Student: An arginine juts from a strand in the binding site of our target, the PDZ domain of human PDZ and LIM domain protein 3.

The target is: MPQTVILPGPAPWGFRLSGGIDFNQPLVITRITPGSKAAAANLCPGDVILAIDGFGTESMTHADAQDRIKAAAHQLCLKIDRGE

The starting nanobody is: QVQLQESGGGLVQAGGSLTLSCAVSGLISSIFITGWFRQAPGKEREFVAAITGLDGRTYYTDSVKGRFTISRDNAKNTVFLQMNSLKPEDTAVYYCAAGEDSPDDDYVSAEFYDYWGQGTQVTVSS

In silico complex, binder last:
């Protein structure tokens, strides 16, 4: 079931992602930096990002997603699906 | 498996130009950030330039701005570093590196990059 994860600002967040509509692939977290905000929030490799700060990701290119995450300042809110 | 192969190094006179190439194999997508680092004898490896995956944004260390240009040929999975107005201080082994794209803008750190080439020597004589 989808979950909402909130990372306190500011960057760095400590995760990397792949995918986007330009790759015909979902946005997926691929790496979590140990000791980071993402690690403390229990984000995991394989988590699918469904929304970034309330904006759904179905129509985002990879670059759109990166730009939205970079725009986050005081916090970053991710809706994720851990495909269990 | 991602592999990187640099070429184009050599000896050049100060004020001259060289173009370095980095052939990238094993990548299935273009989401990798590719960077150039250099290491002079007795010094730590230092960041030179990077180009981001899909959007092609470029970043340069201050000492090379206006002289070096990083670019990419997506059709050939090759990244180039055009080095103009070379100075003796640019003498180093130049390494190509690749890492997955990140929103944290940490591509200036060597620890960001997972894949490294063998290096190519650039020597600038006075």

How do they meet?

Tutor: That arginine, target R16, lies against the binder's CDR3 loop, while CDR1 and CDR2 touch target F23. Numbering is sequential along each chain, not by an antibody scheme. Every structure and effect on binding here is computed, not measured.

Student: With the start as our reference, what do binder mutations L54Q and S102R do?

Tutor: They are expected to hurt badly. L54 lay against target F23 and S102 against target R16, but this variant cannot be placed reliably. Two arginines may repel each other, though neither mutation is isolated.

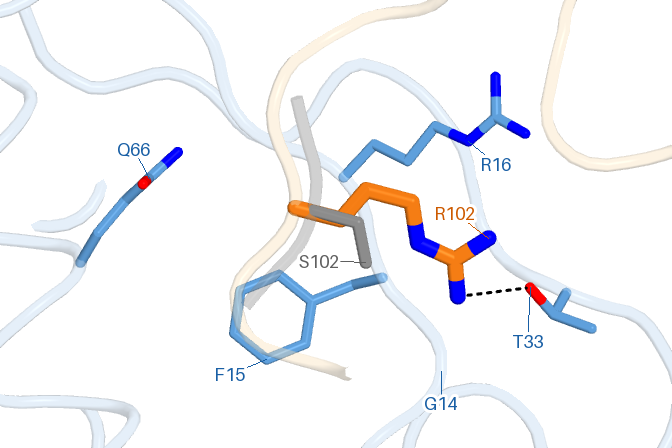
S102R near target F15, R16 and Q66, with the old side chain gray, the new one orange and target residues blue. In every panel, a dashed line is a polar contact in that particular model; the text follows the consensus of the predictions, so the two can differ.

Student: And L54R alone?

Tutor: Predicted binding is essentially unchanged. The CDR2 arginine keeps the contact with target F23 and adds a salt bridge and hydrogen bond to target D22, perhaps offset by the cost of shedding water. The reference stays.

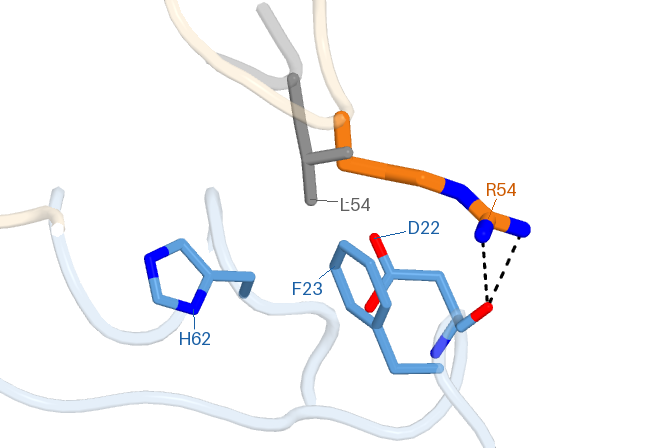
L54R beside target D22, F23 and H62.

Student: What about E100D, in CDR3?

Tutor: This variant is predicted to bind far more tightly and becomes the reference. Glutamate hydrogen-bonded to target R16 and T30. The shorter aspartate keeps the T30 bond and forms salt bridges with target R16 and R31, suggesting a better-placed charge. In CDR1, F32 settles against target S18 and G19 as I31 withdraws.

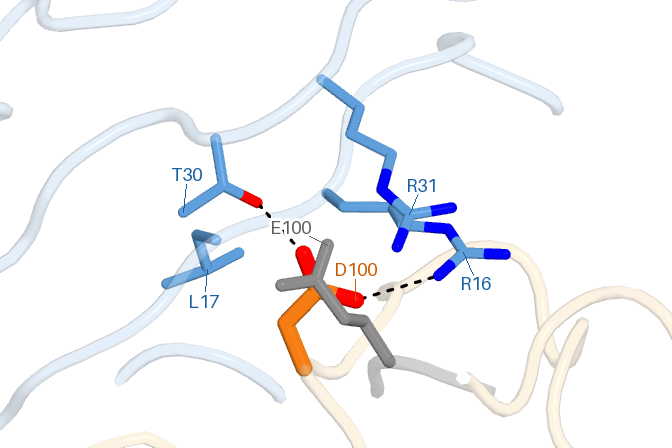
E100D among target R16, T30 and R31.

Student: How do I31V and S102Q fare?

Tutor: Predicted binding is sharply reduced. I31 only grazed target F23, and S102 target F15, R16 and Q66, yet no dependable pose remains. Position 102 may lack room for glutamine, but either mutation could be responsible.

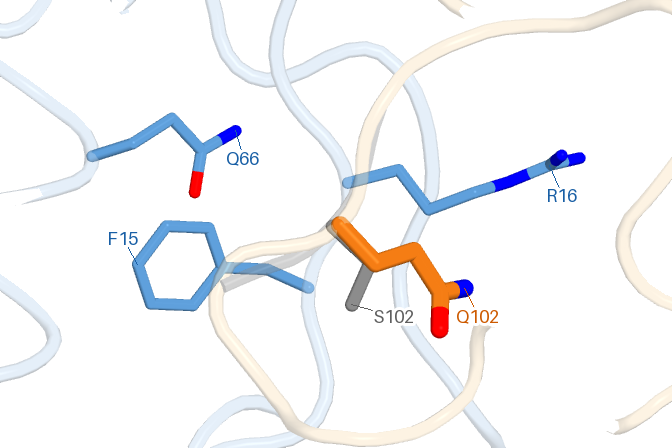
S102Q near target F15, R16 and Q66.

Student: And F32H with G99I?

Tutor: Predicted binding stays about level, so the reference stands. Histidine keeps phenylalanine's packing against target S18, F23 and H62 and hydrogen-bonds to the target G19 backbone. I99 brushes target R16, where glycine had no lasting contact. Binder D101 gains a salt bridge to R16, but hydrogen bonds elsewhere disappear.

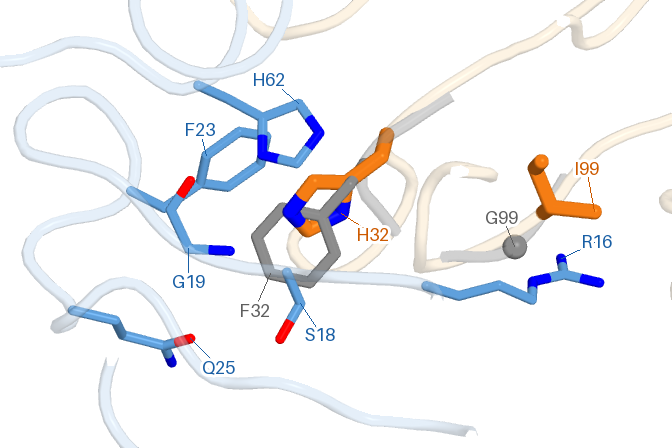
F32H and G99I with target R16, S18, G19, F23 and H62.

Student: Suppose F32H and G99I come with L54R and F112Y?

Tutor: Together they are expected to help, and all four are carried forward. H32 and D101 make those same new bonds, R54 lies against target D22 and F23 as leucine did, and Y112 keeps a backbone hydrogen bond to target R16 but packs less. Only F112Y is new, yet the gain could depend on the combination.

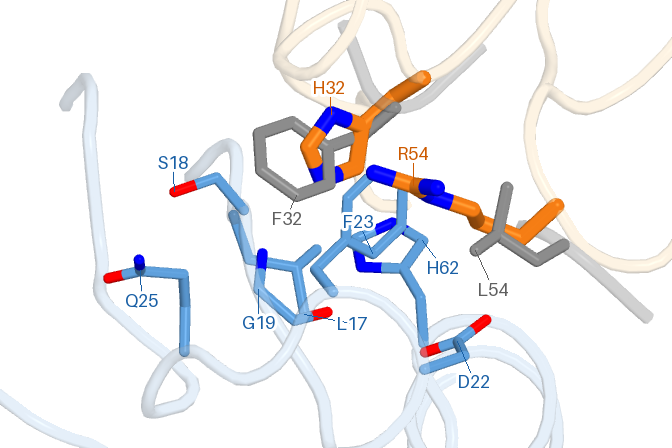
F32H and L54R with target S18, G19, D22, F23 and H62.

Student: What of I28V in CDR1 and G53S in CDR2?

Tutor: Predicted binding is improved, making this the reference. Position 28 has no lasting target contact either way, and S53 adds just a light touch on target F23. The contacts don't explain the gain.

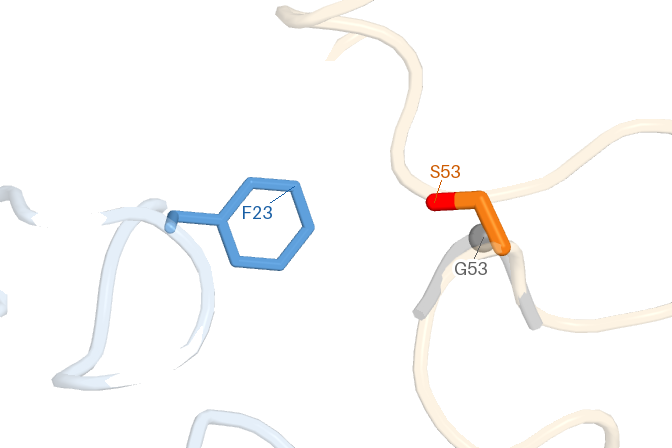
G53S beside target F23.

Student: Then I31F, S53G, R57T and D105N?

Tutor: They are predicted to destabilize the complex severely, leaving no trustworthy pose. R57T removes a salt bridge to target D67, a plausible cost. The other three positions only skimmed target F23 or K70, but cannot be cleared of blame.

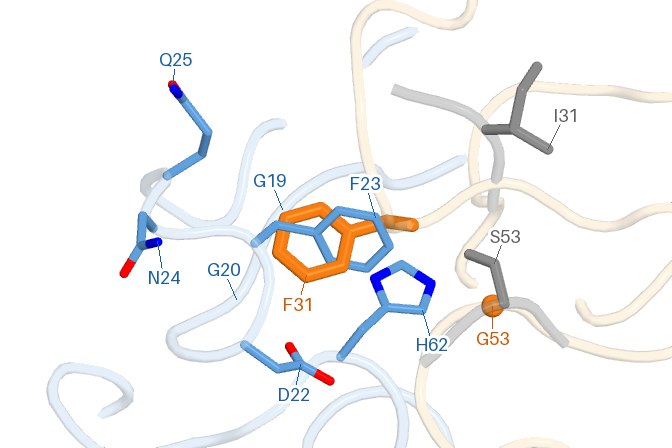
I31F and S53G, laid onto the earlier design's pose, near target D22, F23 and H62.

Student: How about D55Q, D101S, S102T and D114S?

Tutor: That variant is predicted to bind more weakly. Q55 and T102 add hydrogen bonds, to target T61 and Q66 respectively. However, the salt bridges from D101 to target R16 and R31, and from D114 to R31, vanish. The serines still hydrogen-bond there, which suggests that charge itself matters.

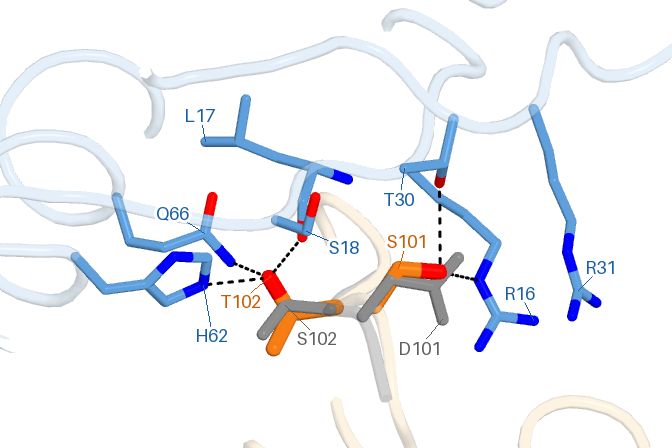
S102T and D101S with target R16, L17, T30, R31 and H62.

Student: What happens with D55G, Y107P and A110P?

Tutor: They are predicted to stabilize the complex and join the reference. Slight contacts of D55 with target A63 and Y107 with target K70 go, and none of the new residues steadily touches the target. Prolines might stiffen CDR3, but the contacts offer no explanation.

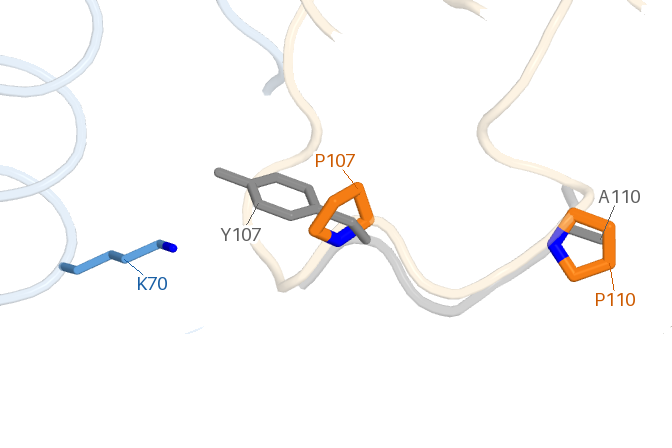
Y107P and A110P with target K70.

Student: And I31R, S102N, D104N and Y112F?

Tutor: Predicted binding falls steeply, with no reliable placement. In the reference, S102 pairs backbone to backbone with target L17 and hydrogen-bonds to target H62, while D104 bonds to the target G14 backbone. Disturbing these may be costly, as may putting arginine at 31, near target F23.

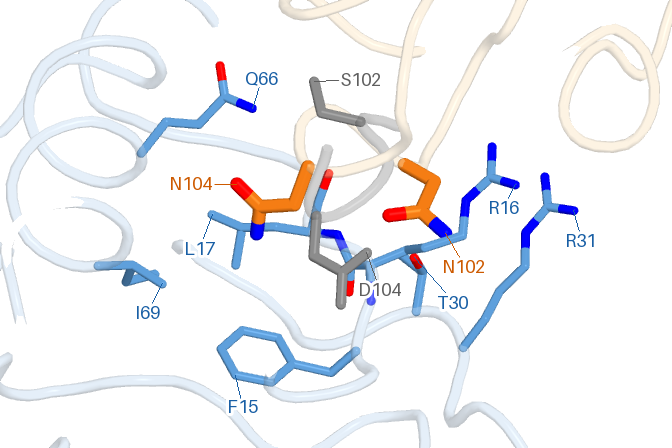
D104N and S102N, laid onto the earlier design's pose, near target F15, R16, L17 and Q66.

Student: What does I31G do alone?

Tutor: It is expected to hurt greatly. Isoleucine hardly touched target F23, but with glycine the pose shifts and H32 loses its hold on target S18, G19 and F23. I31 probably supports the shape of CDR1.

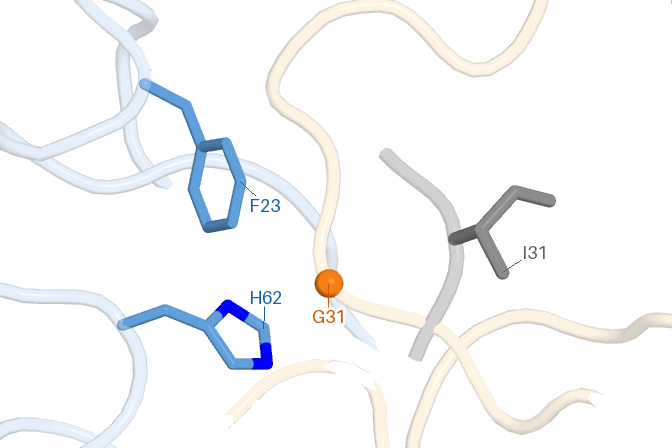
I31G near target F23 and H62, with the old binder laid onto the new pose.

Student: What about R54L, R57Y and D104Y?

Tutor: This variant is predicted to bind far more weakly. Y104 gains packing against target A11, P12, W13 and I69, but hydrogen bonds to the target's G14 and D22 backbones go, and Y57 rests on target A63 instead of bridging to D67. Added packing apparently cannot replace those polar links.

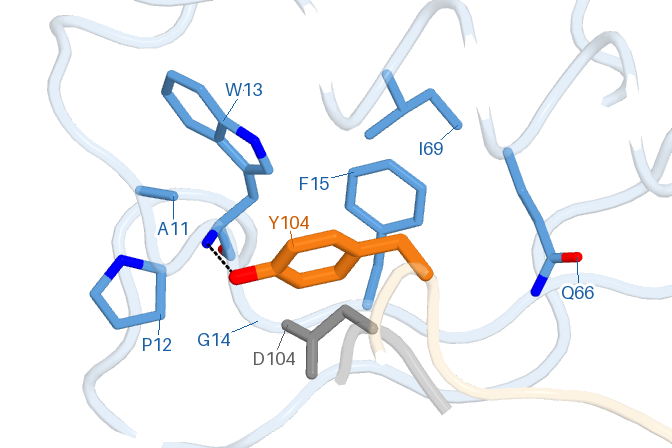
D104Y among target A11, P12, W13, G14 and I69.

Student: And R54W, I99P, S102D and Y112W?

Tutor: Predicted binding is greatly reduced. W54 leaves target D22 for the helix bearing H62, A63 and Q66, while D102 and W112 keep their backbone bonds. Proline at 99 might strain CDR3, or charge at 102 might be poorly accommodated; the contacts don't settle it.

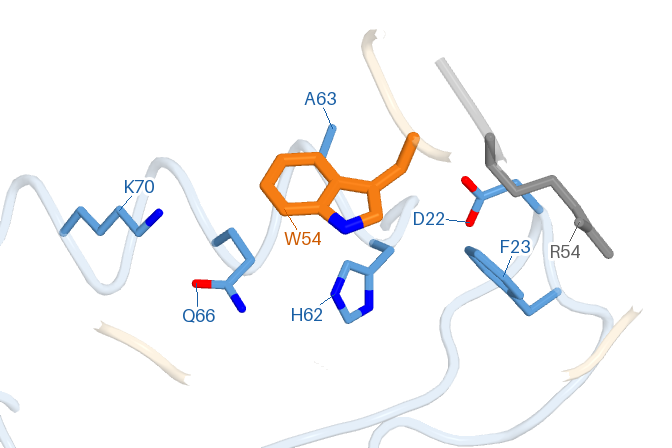
R54W with target D22, F23, H62, A63 and Q66.

Student: How do D101L and Y112Q compare with the reference?

Tutor: They are expected to hurt severely, and no convincing pose emerges. Leucine cannot reproduce D101's salt bridges to target R16 and R31 or its hydrogen bond to target T30. Replacing Y112, whose backbone bonded to R16, may contribute.

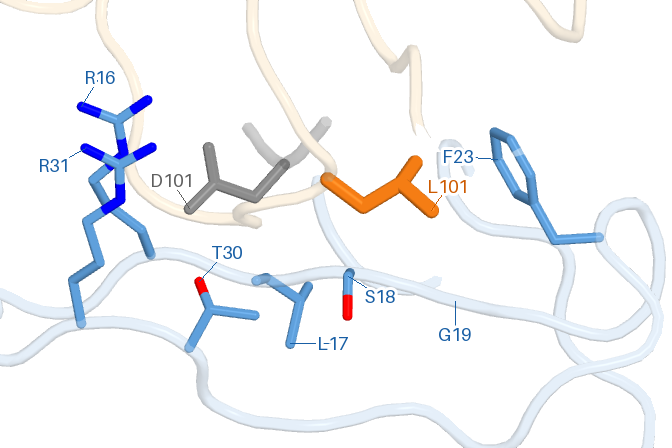
D101L, laid onto the earlier design's pose, near target R16, T30 and R31.

Student: And D101Q with P103E?

Tutor: The pair is predicted to destabilize the complex strongly, leaving its arrangement uncertain. Glutamine lacks the charge that suited target R16 and R31. An acid at 103, where proline brushed target R16 and Q66, evidently doesn't compensate and may itself disturb the loop.

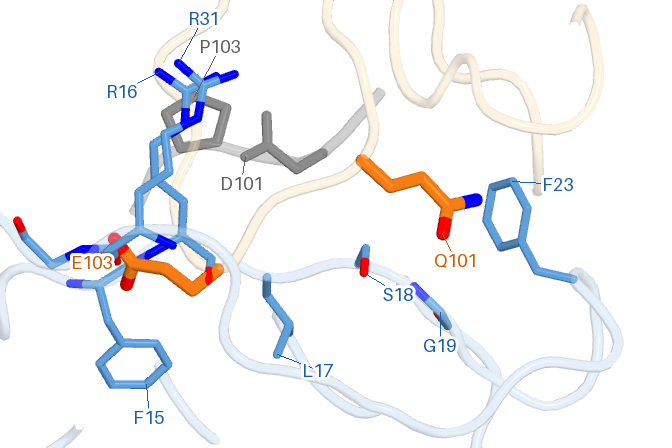
D101Q and P103E, laid onto the earlier design's pose, near target R16, L17 and R31.

Student: What about the reversal D100E?

Tutor: Predicted binding is much reduced. By now D100 only grazes target S18 and R31, and glutamate grazes R31, so direct contacts explain little. With charge unchanged, the shorter side chain may matter for seating CDR3.

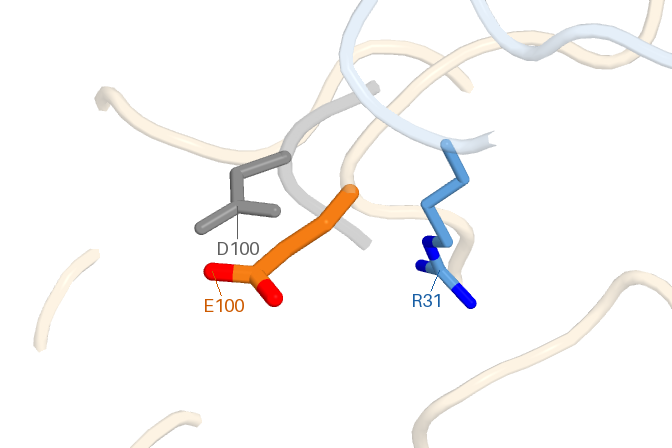
D100E beside target R31.

Student: And R54T with D104G?

Tutor: The variant is predicted to bind more weakly. T54 still lies against target D22 and F23 and hydrogen-bonds to D22, whereas G104 loses the bond to the target G14 backbone. That loss is a plausible cause, though not isolated.

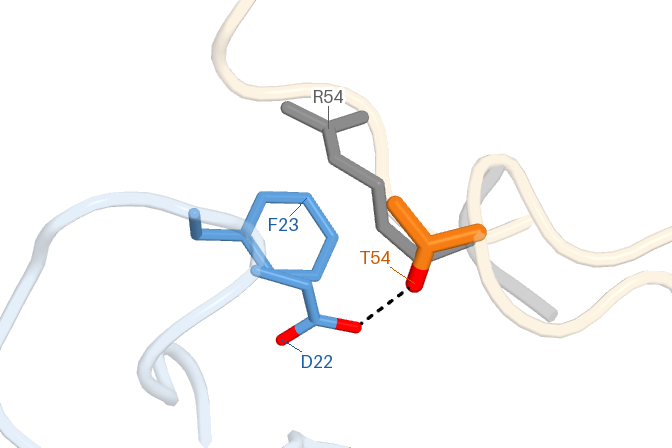
R54T beside target D22 and F23.

Student: Which design comes out best overall?

Tutor: The one carrying I28V, F32H, G53S, L54R, D55G, G99I, E100D, Y107P, A110P and F112Y. It is predicted to bind far more tightly than the start, with a confidently modelled interface.

Its sequence is: QVQLQESGGGLVQAGGSLTLSCAVSGLVSSIHITGWFRQAPGKEREFVAAITSRGGRTYYTDSVKGRFTISRDNAKNTVFLQMNSLKPEDTAVYYCAAIDDSPDDDPVSPEYYDYWGQGTQVTVSS

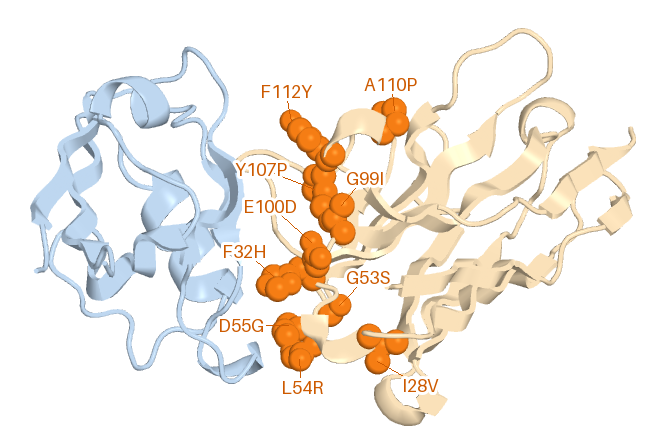
The whole final complex, target pale blue and binder pale orange, with side chains that differ from the start as orange spheres.

Student: So what does this target want from a binder?

Tutor: The predictions favor an acidic CDR3: D101 facing target R16, T30 and R31, D114 paired with target R31, D106 with target K70, and D104 at the target G14 backbone. Small, polar S102 lies along target L17. Around target F23 they favor a ring at binder position 32, phenylalanine or histidine, and accept leucine or arginine at 54, while R57 pairs with target D67.

The clearest single-mutation evidence favors aspartate over glutamate at 100 and isoleucine over glycine at 31, although both end up with little target contact. Less certainly, because those mutations came in groups, the predictions argue against neutralizing D101, enlarging S102, or replacing R57 or D104.